# Tuning an antibody against a Cellulophaga acetyltransferase

The target was a GCN5-related N-acetyltransferase from Cellulophaga, or possibly one domain of it. The binding site centred on a helical stretch rich in acidic residues, flanked by loops and a short piece of strand. The binder was an antibody Fv, made of heavy and light variable domains. All structures and binding effects here were computed, and would need experiments to confirm them.

Target sequence: MALEFLKHTGNPDDFFKILPVDWQEALQLVWEKGSATSEIFVLKEENKVIAGGILFKDITADMQFFKEEAQLLLASKSYYIGYLWVLEARRGEDLGSLWLKSLKQYYPDNYFWLTIEEEGLIRFYEKNNFKLSFEKECNSEKEWLLKSI

Starting antibody: VH: DVQLQESGPSLVKPSQTLSLTCSVTGDSVTSQFWSWIRKFPGNRLEYMGYVPSWRSPKYNPSLKSRISITRDTSKNQYYLDLNSVTTEDTATYYCANGLGRYWGQGTLVTVSA VL: DIVLTQSPATLSVTPGNSVSLSCRASQSVMNFLHWYQQKSHESPRLLIKYARRRLSGIPSRFRGRGRGTRFRLSINSVETEDFGMYFCQQGNTWPVTFGGGTKLEIK

In silico complex, binder last:
Amino acid sequence: MALEFLKHTGNPDDFFKILPVDWQEALQLVWEKGSATSEIFVLKEENKVIAGGILFKDITADMQFFKEEAQLLLASKSYYIGYLWVLEARRGEDLGSLWLKSLKQYYPDNYFWLTIEEEGLIRFYEKNNFKLSFEKECNSEKEWLLKSI
Amino acid sequence: DVQLQESGPSLVKPSQTLSLTCSVTGDSVTSQFWSWIRKFPGNRLEYMGYVPSWRSPKYNPSLKSRISITRDTSKNQYYLDLNSVTTEDTATYYCANGLGRYWGQGTLVTVSA
Amino acid sequence: DIVLTQSPATLSVTPGNSVSLSCRASQSVMNFLHWYQQKSHESPRLLIKYARRRLSGIPSRFRGRGRGTRFRLSINSVETEDFGMYFCQQGNTWPVTFGGGTKLEIK
Repeated sequence: MALEFLKHTGNPDDFFKILPVDWQEALQLVWEKGSATSEIFVLKEENKVIAGGILFKDITADMQFFKEEAQLLLASKSYYIGYLWVLEARRGEDLGSLWLKSLKQYYPDNYFWLTIEEEGLIRFYEKNNFKLSFEKECNSEKEWLLKSI
Repeated sequence: DVQLQESGPSLVKPSQTLSLTCSVTGDSVTSQFWSWIRKFPGNRLEYMGYVPSWRSPKYNPSLKSRISITRDTSKNQYYLDLNSVTTEDTATYYCANGLGRYWGQGTLVTVSA
Repeated sequence: DIVLTQSPATLSVTPGNSVSLSCRASQSVMNFLHWYQQKSHESPRLLIKYARRRLSGIPSRFRGRGRGTRFRLSINSVETEDFGMYFCQQGNTWPVTFGGGTKLEIK
């Protein structure tokens, strides 16, 4: 069976259950408020979700370090990617890159942005046509904002 | 400021159901997922389970047939029911939010004949 | 279940000295590893989340590091308020599990 990339319209738990427990908790803060405009995209193999992510089109709590930037980006129809995850057993198969490429193919006229809390992820996203745009520090912790090219 | 407070019996007899309440103030019980965690004598911690805001509860497999976690949005409370207790269920019980950023003070429950 | 093994079980230290506490996971938890402090008659207090991120208000003398299966919590220049129990917890894989704890006590 080939991999399918699709917008998930069913029970969001089909994606949420593959996430780390901690990310499932973080979603409590953002999903209920943002779910009306947010879209879940998944990679499926043999009807199983093996990777996925969420496209947010409105302000969420995850954006608060970059609130001013988020307002401008969302107003220009550049949408936020959050919770991009690949099943651990399927790591090393470039599924994260495939998800990002597939999202751009699904929305070819839009741009995307995201934030990360680990410096090591900058290289991954730069390989996937994102550019580091901002870095902010709060309470001795750094976050980076990257925008799609 | 979020505050959590456990309430319920301090003594339960073997084979009975242990029922505890967590009262939440400063946030809605539907805005996060809320958990029960217990600490046994000797300082061992066990994550018992949680109830998310829009999904079914999830339980530690070691307790699956005995545990129920529910909530009441009108009272801003969530509950633990643990069936068929034994003396091995003697512990301090805590309610907490998902990552354990907020904890109740804990309530010691002794299971004894 | 993922087993978290903390060592040492007890660590005696004179205030002003530095210590390092170890947490080893039976399989990878990536960076979904958190550290709690629990003093006598208190509830656990989250210190470090995601291996190395201090919560607001936690002194900079607390530092976490590690990824995968091996993690450490360092306390530089231990203060008298730091004595108590320290637990690691993983949030990667269900069920959530805790380590057995390290007791930090005055020498």

Numbering runs sequentially along each chain, without a standard antibody scheme. Antibody residues are labelled heavy or light, and unlabelled residues belong to the target.

At the start, the heavy chain lay against Glu25, Gln28 and Leu29 and reached Asp13 and Phe16. The light chain covered Pro20 through Trp23, along with Trp85, and extended to glutamates further out. Each variant was made from the best design so far, called the template, and compared with it.

## Heavy P52I

With heavy P52I, the complex was predicted to form more readily. Heavy Pro52, in CDR-H2, had only grazed Gln28, whereas isoleucine packed against it. Nearby heavy Trp54 gave up its own packing on that residue. A branched hydrocarbon side chain probably suited the nonpolar stem of the glutamine better than the compact proline ring did. This variant became the template.

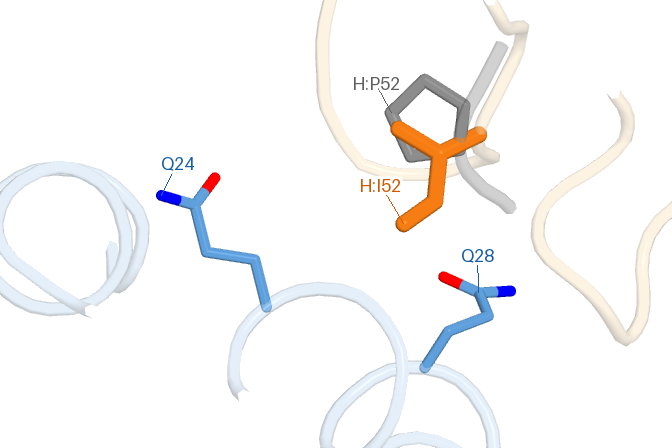
Heavy P52I beside Gln24 and Gln28, with the old side chain gray, the new one orange and target residues blue. Here and below, any dashes link polar atoms that lie close in one sampled model; the discussion ignores those that don't recur across predictions.

## Heavy R55Y

The antibody bearing heavy R55Y was predicted to stick less well than the template. In CDR-H2, heavy Arg55 had formed a salt bridge with Asp13 and a hydrogen bond to Gln24. Tyrosine packed on Asp13 and Gln28 but kept neither polar link.

Heavy Trp54 also lost its contacts with Asp13 and Phe16 and its hydrogen bond to Gln28. New packing by heavy Trp54 on Glu32 and heavy Tyr50 on Glu25 apparently could not make up for this. The arginine stayed.

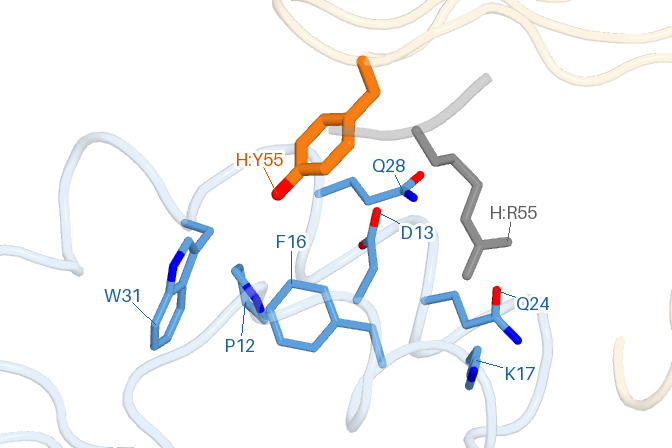
Heavy R55Y among target residues including Asp13, Phe16, Gln24 and Gln28.

## Light F32W

Predicted binding by the light F32W variant trailed far behind the template's. Light Phe32, in CDR-L1, had nestled among Pro20, Asp22, Trp23 and Trp85. With tryptophan there, the antibody could not be placed reliably on the target, so there were no new contacts to inspect. The larger ring system may have overfilled a snug site. The change was dropped.

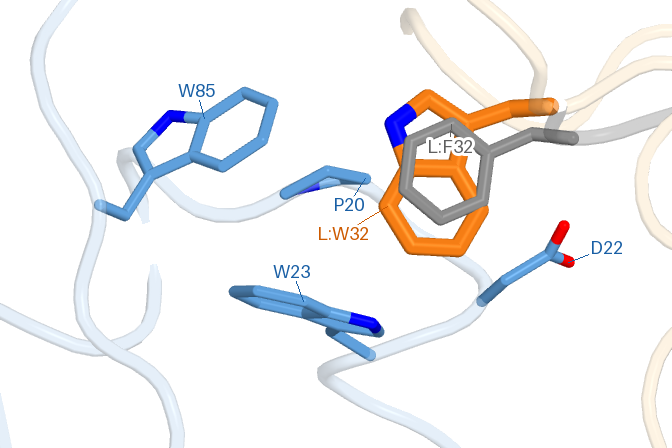
Light F32W with Pro20, Asp22, Trp23 and Trp85.

## Light N92K

As for light N92K, modelled binding improved. Light Asn92, in CDR-L3, had made a backbone-to-backbone hydrogen bond with Val21. Lysine preserved that bond and added a salt bridge to Glu88. Its length and positive charge likely let it reach the acid while leaving the main chain in place. It was carried forward in the new template.

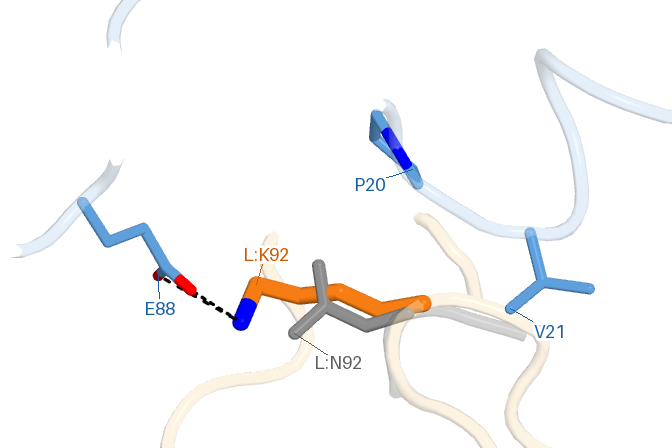
Light N92K near Pro20, Val21 and Glu88.

## Heavy L99H and light V96F

With heavy L99H and light V96F together, the complex was expected to form far less readily. Heavy Leu99, in CDR-H3, had packed on Val21, Asp22 and Glu25, with a backbone hydrogen bond to Glu25. Histidine kept only packing, on Glu25 and Ala26. In CDR-L3, light Val96 had just brushed Val21, while phenylalanine pressed on Val21 and Glu25.

Elsewhere, light Gly91 lost its backbone bond to Val21, light Phe32 left Trp85, and heavy Ser31 lost its backbone bond to Gln28. The added rings may have crowded the centre of the interface, though neither could be blamed alone. Both were discarded.

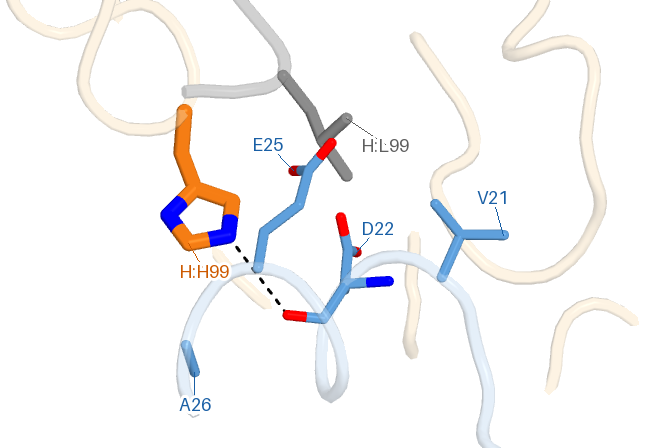
Heavy L99H with Val21, Asp22, Glu25 and Ala26.

## Heavy S53E and light K92R

The antibody carrying heavy S53E and light K92R was predicted to hold the target less well. Heavy Ser53, in CDR-H2, had hydrogen bonded to Gln28. Glutamate lost that bond and sat against Glu32, bringing like charges together. Light Arg92 kept the lysine's backbone bond to Val21 and salt bridge to Glu88. Repulsion was a plausible cause, but the changes were not tested separately. The template stood.

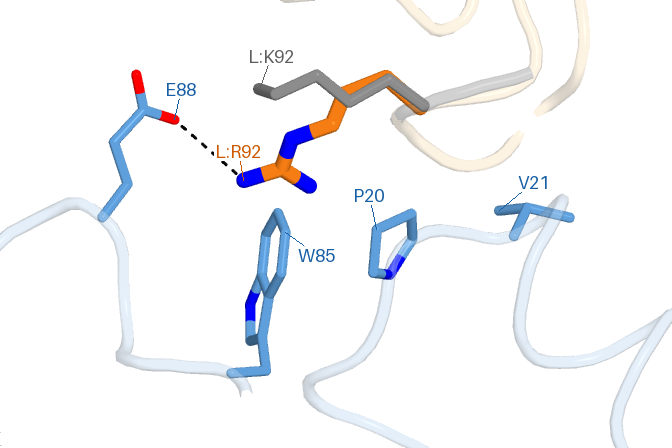
Light K92R near Pro20, Val21, Trp85 and Glu88.

## Heavy G98K and light Y50T

Computed binding with heavy G98K and light Y50T resembled the template's. At heavy position 98 in CDR-H3, lysine only skimmed Glu25, as glycine had, and formed no salt bridge. In CDR-L2, light Tyr50 had packed on Asp22, whereas threonine merely brushed Glu117.

Light His34 also stopped packing on Asp22, and heavy Ser31 lost its backbone bond to Gln28. The contacts did not explain why these losses cost so little. Neither change was kept.

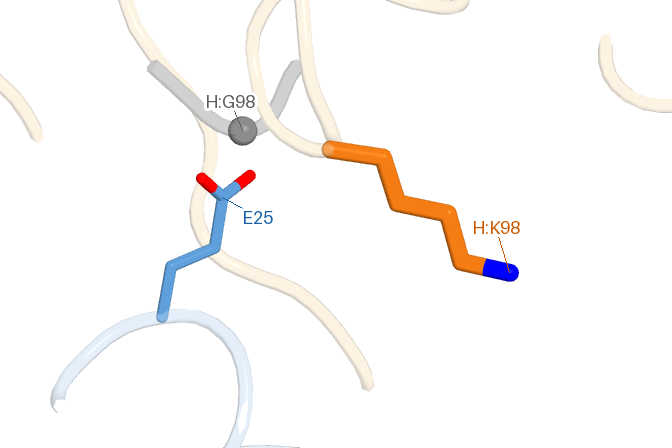
Heavy G98K beside Glu25.

## Heavy S31Q and light G91Y

When it came to heavy S31Q with light G91Y, predicted binding suffered badly. Heavy Ser31, in CDR-H1, had bonded to Gln28 through its backbone, and light Gly91, in CDR-L3, had made backbone-to-backbone bonds with Val21 and Asp22. The variant yielded no trustworthy binding arrangement. A tyrosine might not fit where the main chains approached so closely, but the glutamine could also have contributed. Both were set aside.

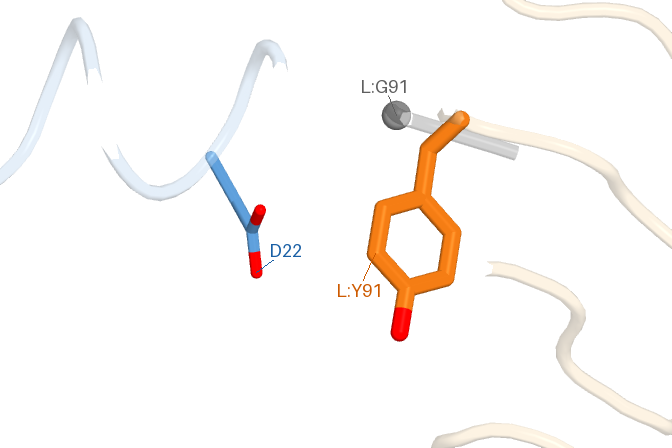
Light G91Y beside Asp22.

## Heavy T30S

With heavy T30S, the complex was predicted to form about as readily as before. Heavy Thr30, in CDR-H1, had only light contact with Gln28, and serine had no lasting contact with the target. The missing methyl group had probably done little. A new hydrogen bond from light Arg54 to the Asn139 backbone brought no evident benefit, and the threonine remained.

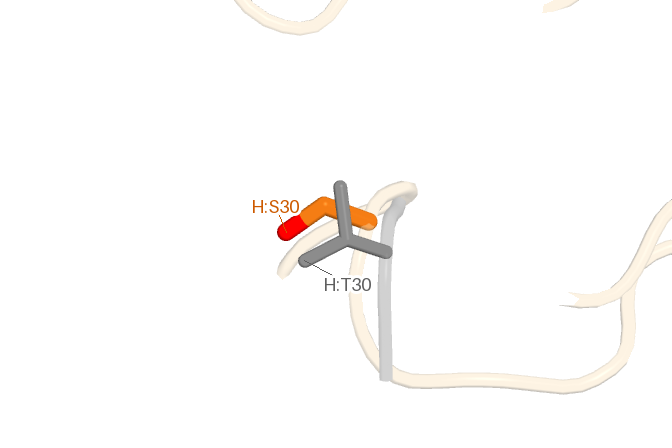
Heavy T30S, with no target residue close enough to be drawn.

## Heavy F33S and light W94F

The antibody bearing heavy F33S and light W94F was predicted to stick better than the template. Both side chains shrank yet kept their partners: heavy Ser33, in CDR-H1, still packed on Glu25, and light Phe94, in CDR-L3, on Val21.

Around them, heavy Tyr47 in the framework gained a hydrogen bond to Glu25, and heavy Gln32 packed on Leu29. The backbone bond to Gln28 passed from heavy Ser31 to heavy Thr30, while heavy Leu99 lost its Asp22 packing and its backbone bond to Glu25. Less bulk may have let the helix settle differently, though this variant alone could not show which change mattered. Both entered the template.

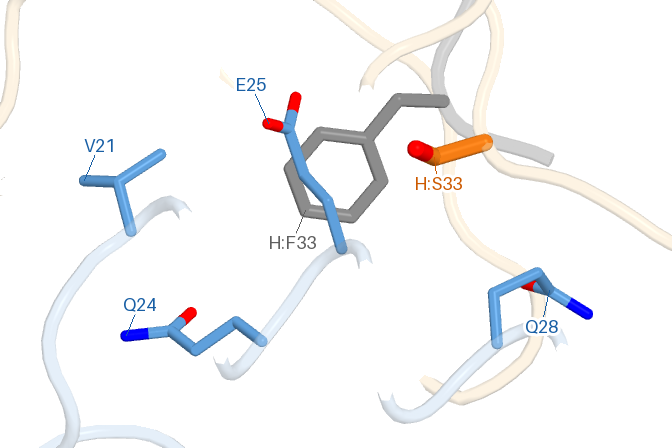
Heavy F33S with Val21, Gln24, Glu25 and Gln28.

## Light S28D

Modelled binding by the light S28D variant was close to the template's. Serine and aspartate alike made only glancing contact with Glu88 from CDR-L1. The new negative charge was probably too peripheral to repel it much. The serine was retained.

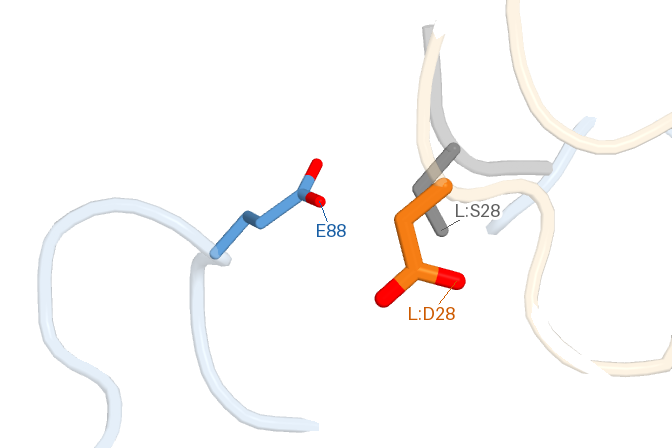
Light S28D near Glu88.

## Heavy S31K

As for heavy S31K, predicted binding was essentially unaffected. In this template, heavy Ser31 only skirted Gln28 and Leu29, and lysine did the same. Both neighbours were uncharged, so the added charge had no obvious partner. The change was not adopted.

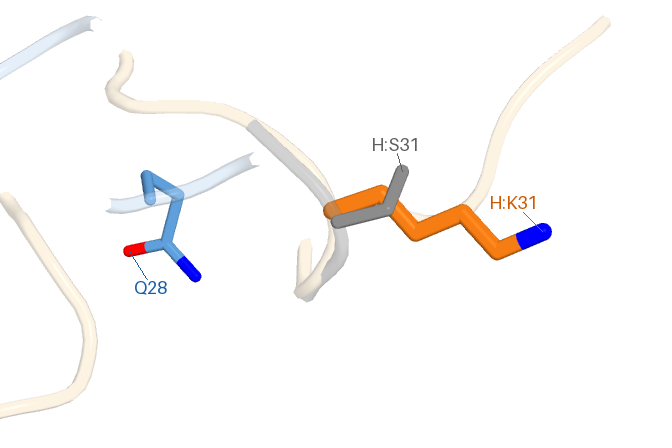
Heavy S31K beside Gln28.

## Heavy G98V and light Y50F

With heavy G98V and light Y50F, the complex was expected to form less readily. Valine packed on Glu25, which heavy Gly98 had scarcely touched, and light Phe50 kept the tyrosine's packing on Asp22. Heavy Leu99, however, lost contact with Leu29.

A branched residue may have nudged CDR-H3. Size alone was an unconvincing explanation, since the earlier pairing of lysine and threonine at these positions had been tolerated. The cause remained unresolved, and both changes were dropped.

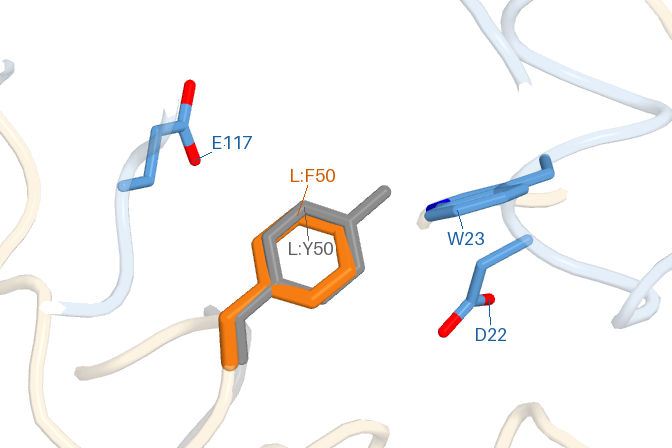
Light Y50F with Asp22, Trp23 and Glu117.

## Light F94W

The antibody bearing light F94W, which restored the original residue, was predicted to stick about as well as the template. Either ring packed on Val21. Heavy Tyr50 and heavy Ile52 gained packing on Glu25, while heavy Tyr50 lost a hydrogen bond to Gln24, heavy Arg55 its packing on Asp13, and heavy Leu99 its packing on Leu29.

Because this reversal made little difference, heavy F33S probably supplied most of the earlier pair's gain. The phenylalanine stayed.

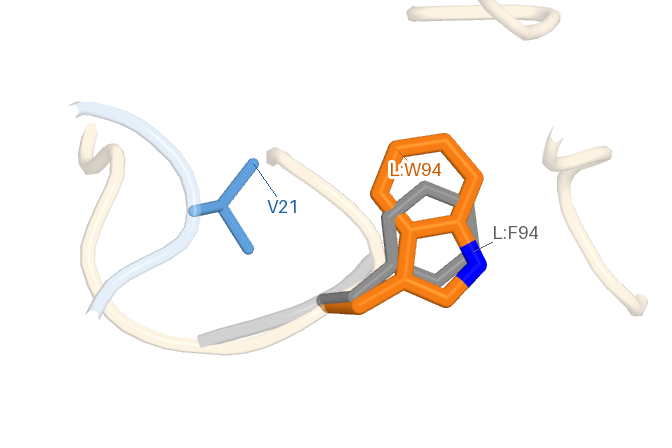
Light F94W beside Val21.

## The resulting design

The best design combined heavy F33S and P52I with light N92K and W94F. It was predicted to bind far better than the starting antibody, with a confidently modelled interface.

Final antibody: VH: DVQLQESGPSLVKPSQTLSLTCSVTGDSVTSQSWSWIRKFPGNRLEYMGYVISWRSPKYNPSLKSRISITRDTSKNQYYLDLNSVTTEDTATYYCANGLGRYWGQGTLVTVSA VL: DIVLTQSPATLSVTPGNSVSLSCRASQSVMNFLHWYQQKSHESPRLLIKYARRRLSGIPSRFRGRGRGTRFRLSINSVETEDFGMYFCQQGKTFPVTFGGGTKLEIK

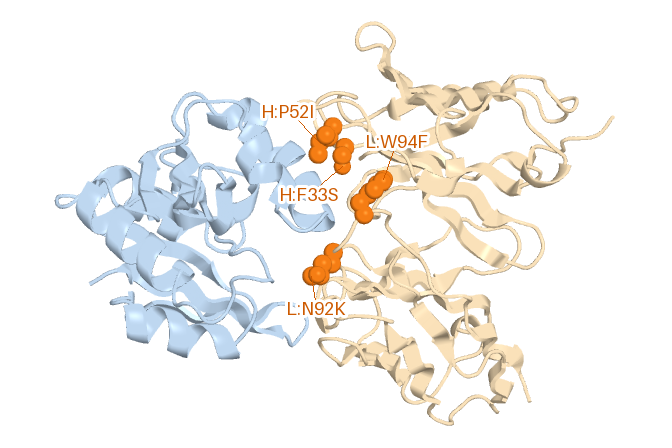
The whole final complex, with the target pale blue, the antibody pale orange and side chains that differ from the start shown as orange spheres.

## What this target wants from a binder

The predictions favored positive side chains within reach of specific acids: heavy Arg55 at Asp13 and light Lys92 at Glu88. Light Arg52, Arg53 and Arg67 also paired with the patch formed by Glu117, Glu118, Glu141 and Glu143, although they were never varied. Charge without a close partner offered no predicted gain.

Along the helix, the models favored a branched hydrophobic residue at heavy 52 against Gln28 and, by inference, a small one at heavy 33 beside Glu25. The best design also kept heavy Ser53 bonded to Gln28, heavy Trp54 on Phe16 and heavy Leu99 over Glu25, Ala26 and Leu29. On the light chain, the predictions favored Phe32 against Trp23 and Trp85, retained Gly91 for backbone pairing with Val21 and Asp22, and accepted either phenylalanine or tryptophan at 94.

The clearest things to avoid were tryptophan at light 32 and tyrosine in place of heavy Arg55. Paired changes argued more tentatively against rings at light 91, light 96 or heavy 99, an acid facing Glu32, and heavy Val98 combined with light Phe50.